A nanobody against a Mesonia dehydratase

Our target is the 3-hydroxyacyl-[acyl-carrier-protein] dehydratase from Mesonia: MLLHQFTSLISEQKETNSLTSVLKINANHEIFEGHFPGQPVTPGVVLIQLFKEEAERFYSKSFKIEQTNQAKFLAVVNPQENNEIELQSVFLEKEDQIQLTGKALQKNNVVLKLKLILKPL

Our starting binder is a nanobody of 122 residues: QVQLVESGGGVVQAGGSLRLSCAASGSNFTAVIMAWYRQAPGNVRRLVAAIVLEFGFTNYEDSVRGRFTISRDNAENTVSLQMNSLKPEDTAIYYCNVLYFDLDRVRFGRSWGQGTQVTVSS

Here is the predicted structure of the unmutated complex.
Amino acid sequence: MLLHQFTSLISEQKETNSLTSVLKINANHEIFEGHFPGQPVTPGVVLIQLFKEEAERFYSKSFKIEQTNQAKFLAVVNPQENNEIELQSVFLEKEDQIQLTGKALQKNNVVLKLKLILKPL
Amino acid sequence: QVQLVESGGGVVQAGGSLRLSCAASGSNFTAVIMAWYRQAPGNVRRLVAAIVLEFGFTNYEDSVRGRFTISRDNAENTVSLQMNSLKPEDTAIYYCNVLYFDLDRVRFGRSWGQGTQVTVSS
């Protein structure tokens, strides 16, 4: 994981143009220290980065995020309340880009929807 | 590197008010949490107030709760600390702090301001 032990992979299911992963968030990560005891908040920018990393694992390539479209943060991810998150990614390949349509879920509740445009590095 | 620019410190009479400001700047980062700490002479630096920029959640040290208000301007990556009903024990150097995500290096970082003196006289 590129985020310095922020998450670990529990399981994944890879299909032709999709990846579903379950990750465990480290509720004891240093970014949660001191400021908000008992109320850690996973940053939205981190959740977006996790989807880029799903594409990097699916394609075995490094990408950059060219564009973030239609990001809707529907719930706060507090890893002390629930430290597991499911990432569902669907990939559409266009010329030199990958379109990623993503949903993040906790206990079947959607917490984030987004679309990313990714380019190979 | 994320740099912080602080302003607003000074000398004020007990019962008065001051407003501190802190702006974060740099390339290709997202500010996550901004906070104010303070350090009185002979003491360690301690949290005063923090805000999660994305969601607006705040946390305050008990001794300032109800007197100090942290607020954000996400378009400018700026936070302010409105300090009302100031007491002599609020005298300290106040430091801005940011927890940020470096989009290029894909890692968290922290930066401190240089500090601004707040002196509350009787």

The site includes an aromatic pair, target His35 and Phe36, and hydrophobic surface from target Leu3, Ile31, Val41, Pro43, Val45, Val46 and Val76. The binder meets the pair with its framework and two loops, CDR1 and CDR2, while CDR3 lies against target Leu3, Ile31 and Val46. Numbering runs sequentially along each chain.

All structures and outcomes here come from computation, not measurement. Each step edits the parent sequence, meaning the best design so far, and only improvements are carried forward.

We begin in CDR2, where serine in place of Ala50, methionine in place of Phe57 and aspartate in place of Asn59 have an unfavorable predicted effect on binding. Met57 keeps target Val41 but loses Val76, and Ser50 only grazes target His35. Asp59 gives up both a hydrogen bond to that histidine's backbone and contact with target Phe36.

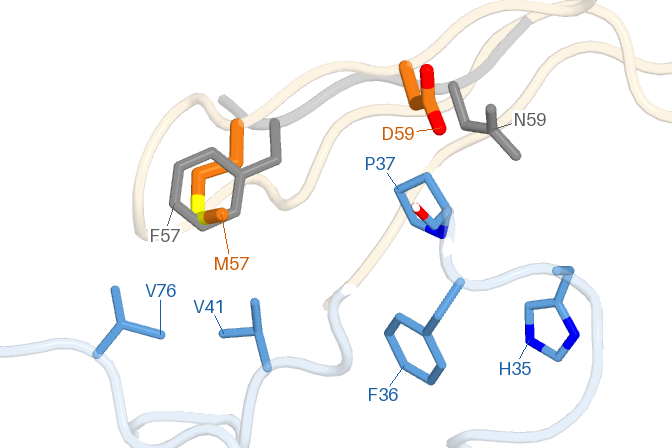
Methionine in place of Phe57 and aspartate in place of Asn59 near target His35, Phe36 and Val41, with old side chains gray, new ones orange and target residues blue. Here and below, any dashes link polar atoms that lie close in one sampled model; the discussion ignores those that don't recur across predictions.

Next, serine in place of Ile33 and glycine in place of Val106 are predicted to weaken binding. Both remove hydrophobic bulk: Ser33 in CDR1 no longer reaches target Phe36, and Gly106 in CDR3 scarcely meets target Leu3 and Gln49. Either loss could matter.

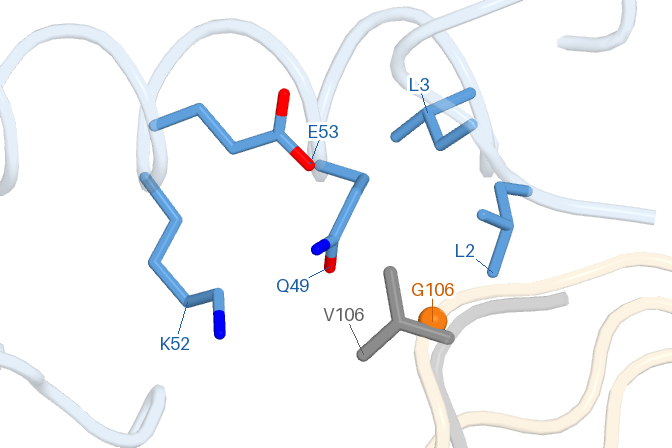
Glycine in place of Val106, with target Leu3 and Gln49.

The binder with arginine in place of Thr58 and histidine in place of Asn59 is expected to underperform the parent sequence. Position 58 stays marginal, while His59 rests on target Phe36 without asparagine's hydrogen bond to the target backbone.

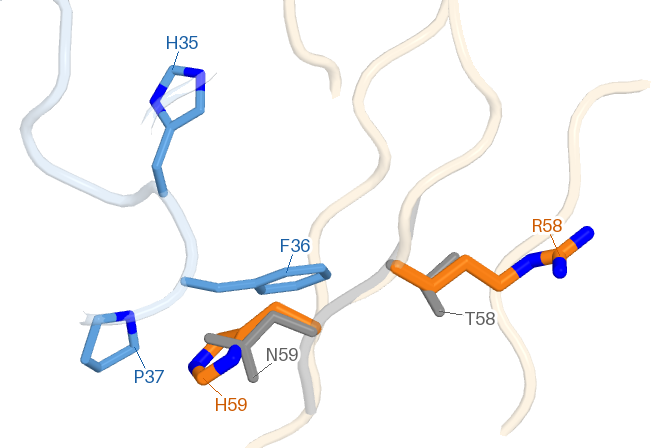
Arginine in place of Thr58 and histidine in place of Asn59, with target His35 and Phe36.

With proline in place of Ile33, the modelled hold on the target weakens. Proline touches target His35 but misses Phe36, and binder Tyr37 in the framework loses its hydrogen bond to that histidine. The aromatic pair seems less well held.

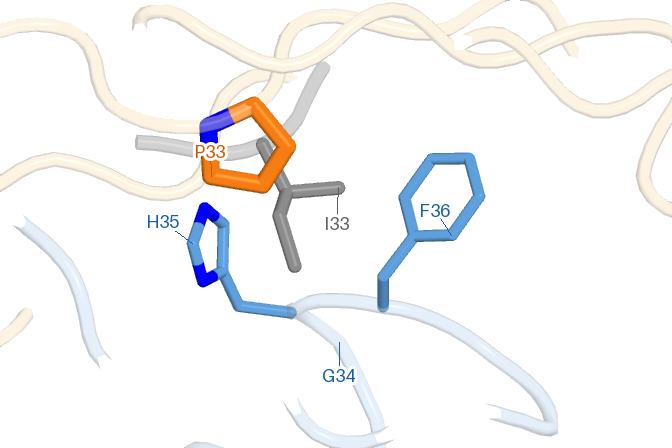
Proline in place of Ile33, with target His35 and Phe36.

Glutamine in place of Val52, in CDR2, is computed to reduce affinity. Valine lies against target Phe36, whereas the polar glutamine only brushes target His35. The hydrogen bond from binder Tyr37 again disappears.

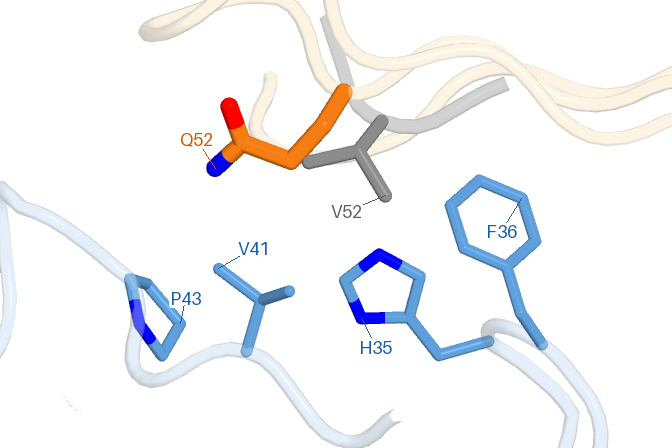
Glutamine in place of Val52, with target His35 and Phe36.

For aspartate in place of Glu54, also in CDR2, the predicted effect is unfavorable. The shorter acid keeps the hydrogen bond to the backbone of target Gly44, so local contacts don't explain this. Farther away, binder Leu99 and Phe101 lose some packing.

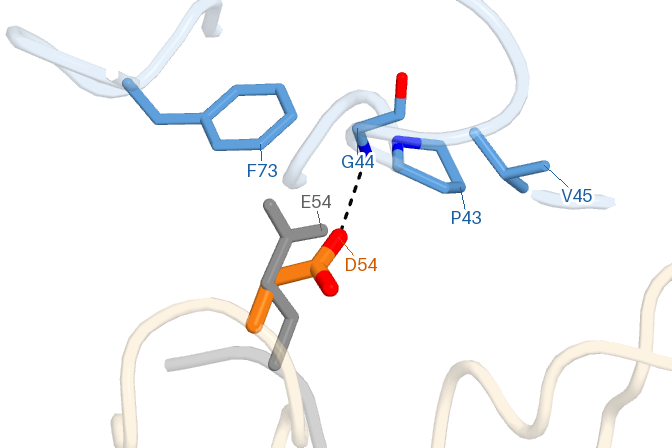
Aspartate in place of Glu54, with target Gly44 and Phe73.

Valine in place of Ala50 is predicted to weaken binding greatly. Alanine fits against both target His35 and Phe36, but valine keeps only Phe36. The whole binder shifts, and its Ile33 leaves both residues. There is probably too little room for a branched side chain.

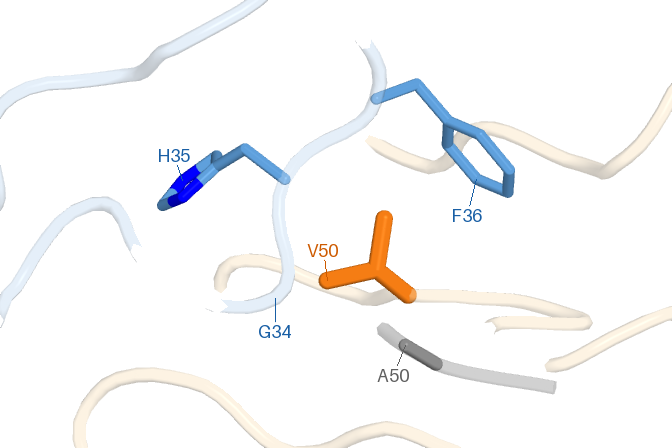
Valine in place of Ala50, with target His35 and Phe36.

The binder with tyrosine in place of Ile51 and aspartate in place of Thr58 is expected to fall short of the parent sequence. These CDR2 positions lose only glancing contact with target Phe36. The cost may be indirect, since binder Thr30 leaves target Val45 and binder Tyr37 loses its hydrogen bond.

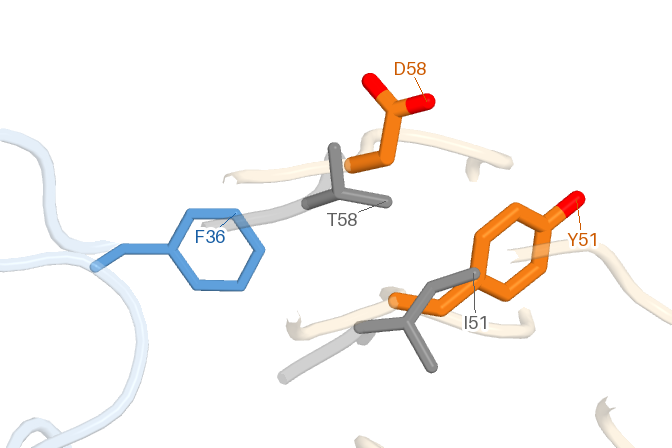
Tyrosine in place of Ile51 and aspartate in place of Thr58, with target Phe36.

With alanine in place of Val106, predicted binding stays about the same, so the edit is not kept. Contact moves from target Leu3 and Gln49 to Leu2, suggesting that a smaller nonpolar group can find another partner here.

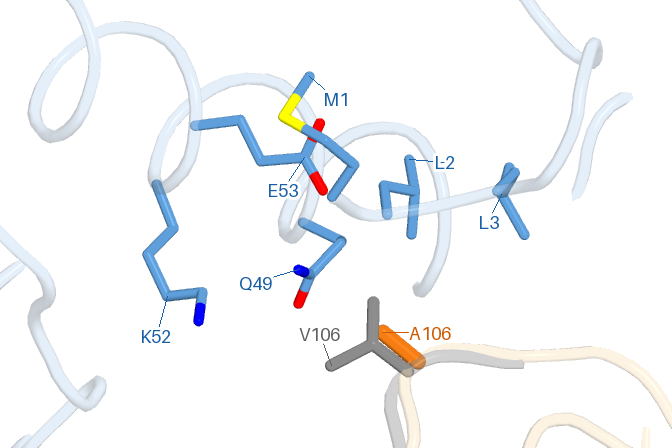
Alanine in place of Val106, with target Leu2, Leu3 and Gln49.

Leucine in place of Phe57 and asparagine in place of Phe101 are computed to reduce affinity sharply. No reliable bound arrangement emerges, so we cannot read new contacts. In the parent sequence, Phe101 of CDR3 spans target Leu3, Val45, Val46 and Gln49. A small amide probably suits that largely greasy patch poorly, though this step doesn't separate the edits.

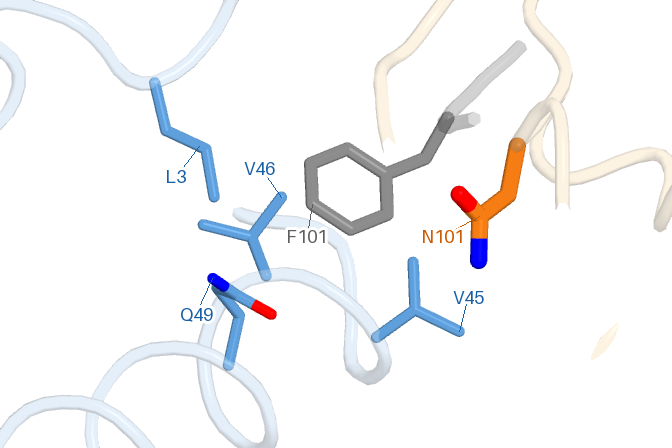
Asparagine in place of Phe101, with target Leu3, Val45, Val46 and Gln49.

In CDR1, serine in place of Thr30 and isoleucine in place of Val32 have a favorable predicted effect, and both enter the parent sequence. Their partners remain target Val45 and Pro43, respectively. Isoleucine may cover the proline ring more fully, but the contacts don't reveal which edit helps.

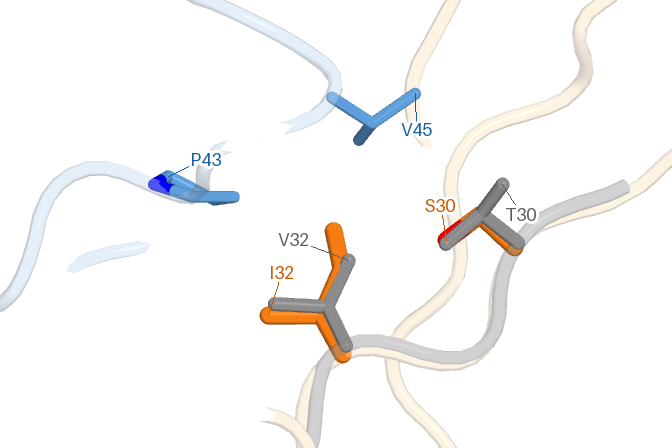
Serine in place of Thr30 and isoleucine in place of Val32, with target Pro43 and Val45.

Leucine in place of Phe57, phenylalanine in place of Asn59 and alanine in place of Val106 are predicted to weaken binding greatly. Leu57 loses target Val76 and only skims Phe36 and Val41, while Ala106 hardly reaches the target. Phe59 keeps target Phe36, but the hydrogen bonds from binder positions 59 and 37 to target His35 both vanish.

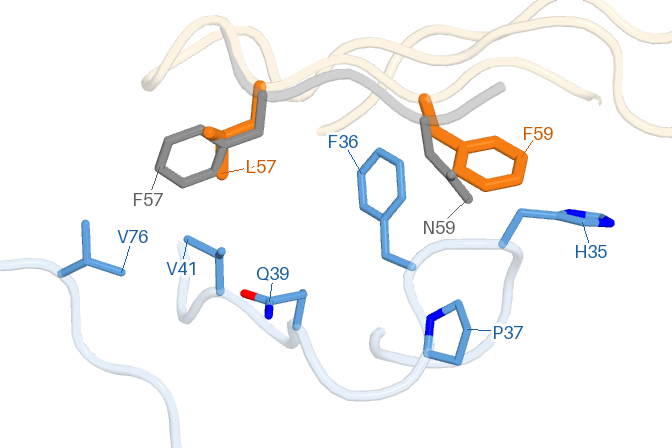
Leucine in place of Phe57 and phenylalanine in place of Asn59, with target His35, Phe36, Val41 and Val76.

In CDR3, the binder with glycine in place of Asn97, isoleucine in place of Leu103 and leucine in place of Phe108 is expected to trail the parent sequence badly. The first two positions have little contact to lose. Phe108, however, covers target Phe6, His29, Ile31 and Val46, while leucine reaches only target Glu30 and Ile31. Losing the broad ring is a plausible cause, although glycine could also loosen the loop.

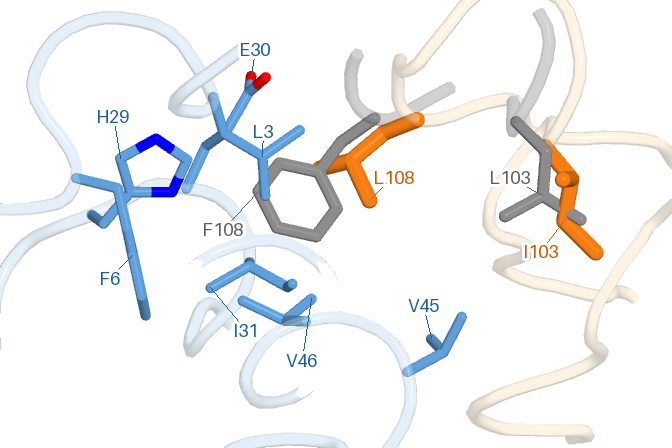
Isoleucine in place of Leu103 and leucine in place of Phe108, with target Phe6, His29, Ile31 and Val46.

With glutamine in place of Val52, now alongside binder Ser30 and Ile32, modelled binding is essentially unchanged, and valine stays. This time glutamine preserves the contact with target Phe36, which may be why the earlier penalty is absent.

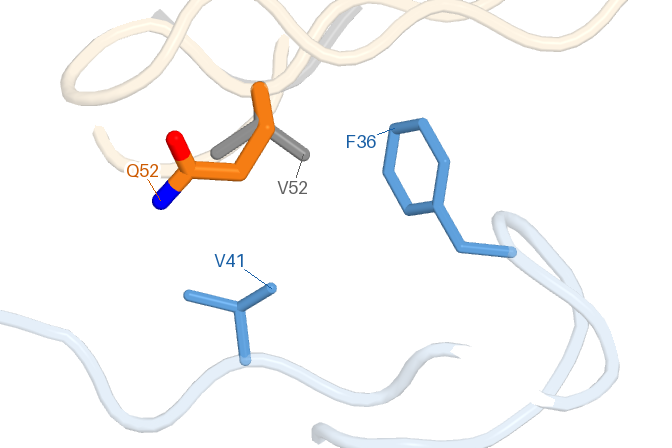
Glutamine in place of Val52, with target Phe36 and Val41.

Proline in place of Ile33, on this same parent sequence, is computed to reduce affinity. Again it loses target Phe36, and binder Tyr37 and Leu47 release target His35. New packing on that histidine from binder Ile32 and Val52 apparently does not compensate.

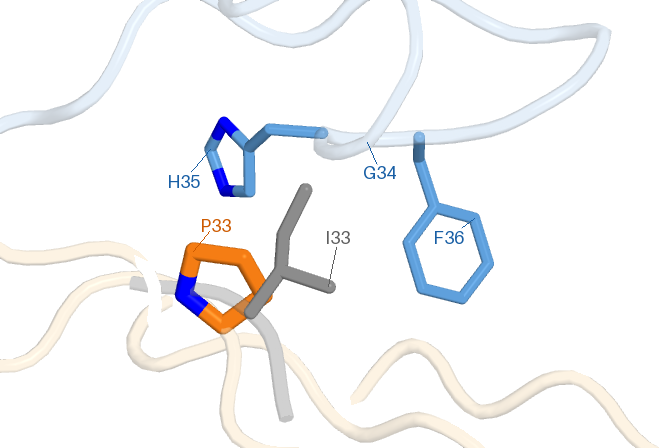
Proline in place of Ile33, with target Gly34, His35 and Phe36.

For isoleucine in place of Val52, the predicted effect is favorable, and the edit joins the parent sequence. It keeps target Phe36 and adds Val41, so the extra carbon likely bridges these two hydrophobic side chains.

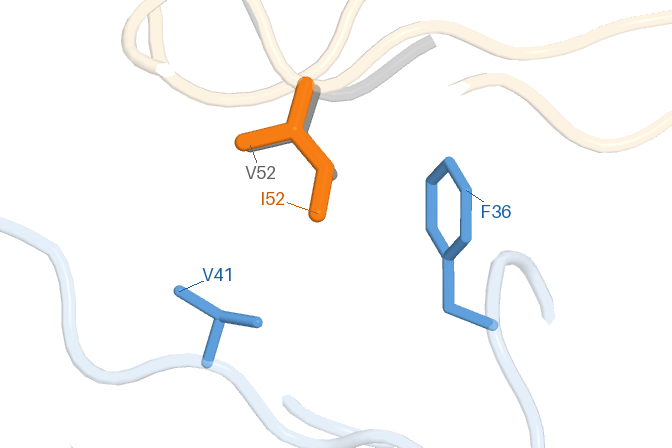
Isoleucine in place of Val52, with target Phe36 and Val41.

Proline in place of Ile33, glutamine in place of Ile52 and leucine in place of Phe57 are predicted to strengthen binding, and all are kept. Pro33 now touches both target His35 and Phe36. Gln52 gives up target Val41 but lies against both rings and hydrogen-bonds to the histidine, while Leu57 moves from target Val41 and Val76 to Phe36. Binder Tyr37 loses its hydrogen bond again, but here glutamine may take over that role. None of these residues improves a design in its earlier appearances, which suggests that they depend on one another.

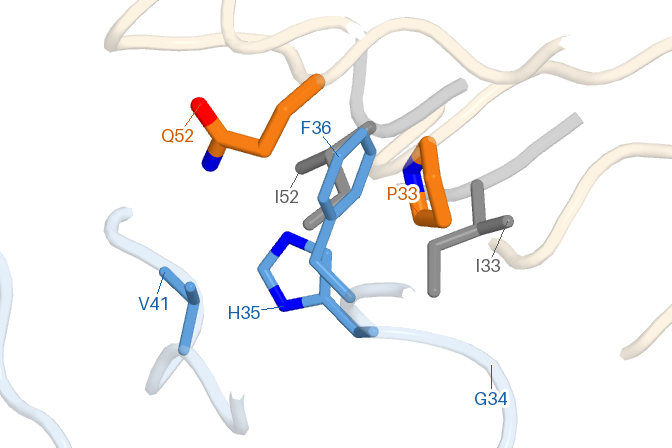
Proline in place of Ile33 and glutamine in place of Ile52, with target His35, Phe36 and Val41.

That gives us the best design overall, predicted to bind far better than the start and carrying Ser30, Ile32, Pro33, Gln52 and Leu57: QVQLVESGGGVVQAGGSLRLSCAASGSNFSAIPMAWYRQAPGNVRRLVAAIQLEFGLTNYEDSVRGRFTISRDNAENTVSLQMNSLKPEDTAIYYCNVLYFDLDRVRFGRSWGQGTQVTVSS

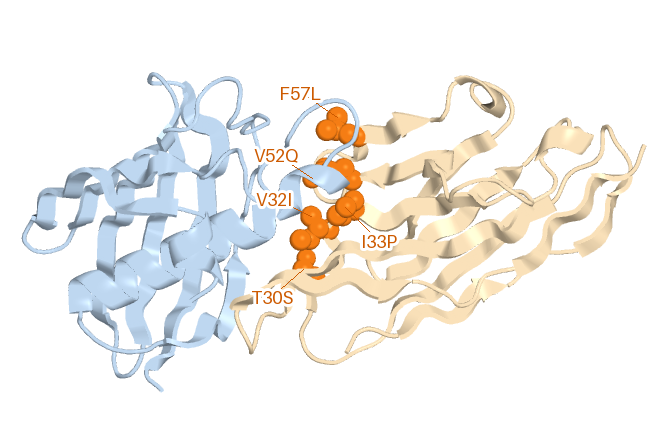
The final complex, with the target pale blue, the binder pale orange and side chains that differ from the start as orange spheres.

So what does this target want? The predictions favor a close fit around target His35 and Phe36, with nonpolar packing on the rings and a hydrogen-bond partner for the histidine. Binder Pro33, Gln52 and Leu57 supply that as a set; when positions change singly, isoleucine is preferred at 33 and 52. The predictions also favor a small alanine at binder position 50, glutamate at 54 for the backbone of target Gly44, and binder Ser30 with Ile32 against target Val45 and Pro43.

The binder's aromatic rings cover much of the rest: Phe55 by target Val76, Phe101 by target Val45 and Val46, and Phe108 by target Ile31, although none is tested alone. Binder position 106 accepts valine or alanine.

On the binder, the predictions argue against branching at 50, a shorter acid at 54 and proline at 33 without its partners. Less certainly, because those edits come in groups, they also argue against replacing Asn59 or removing the rings at 101 and 108.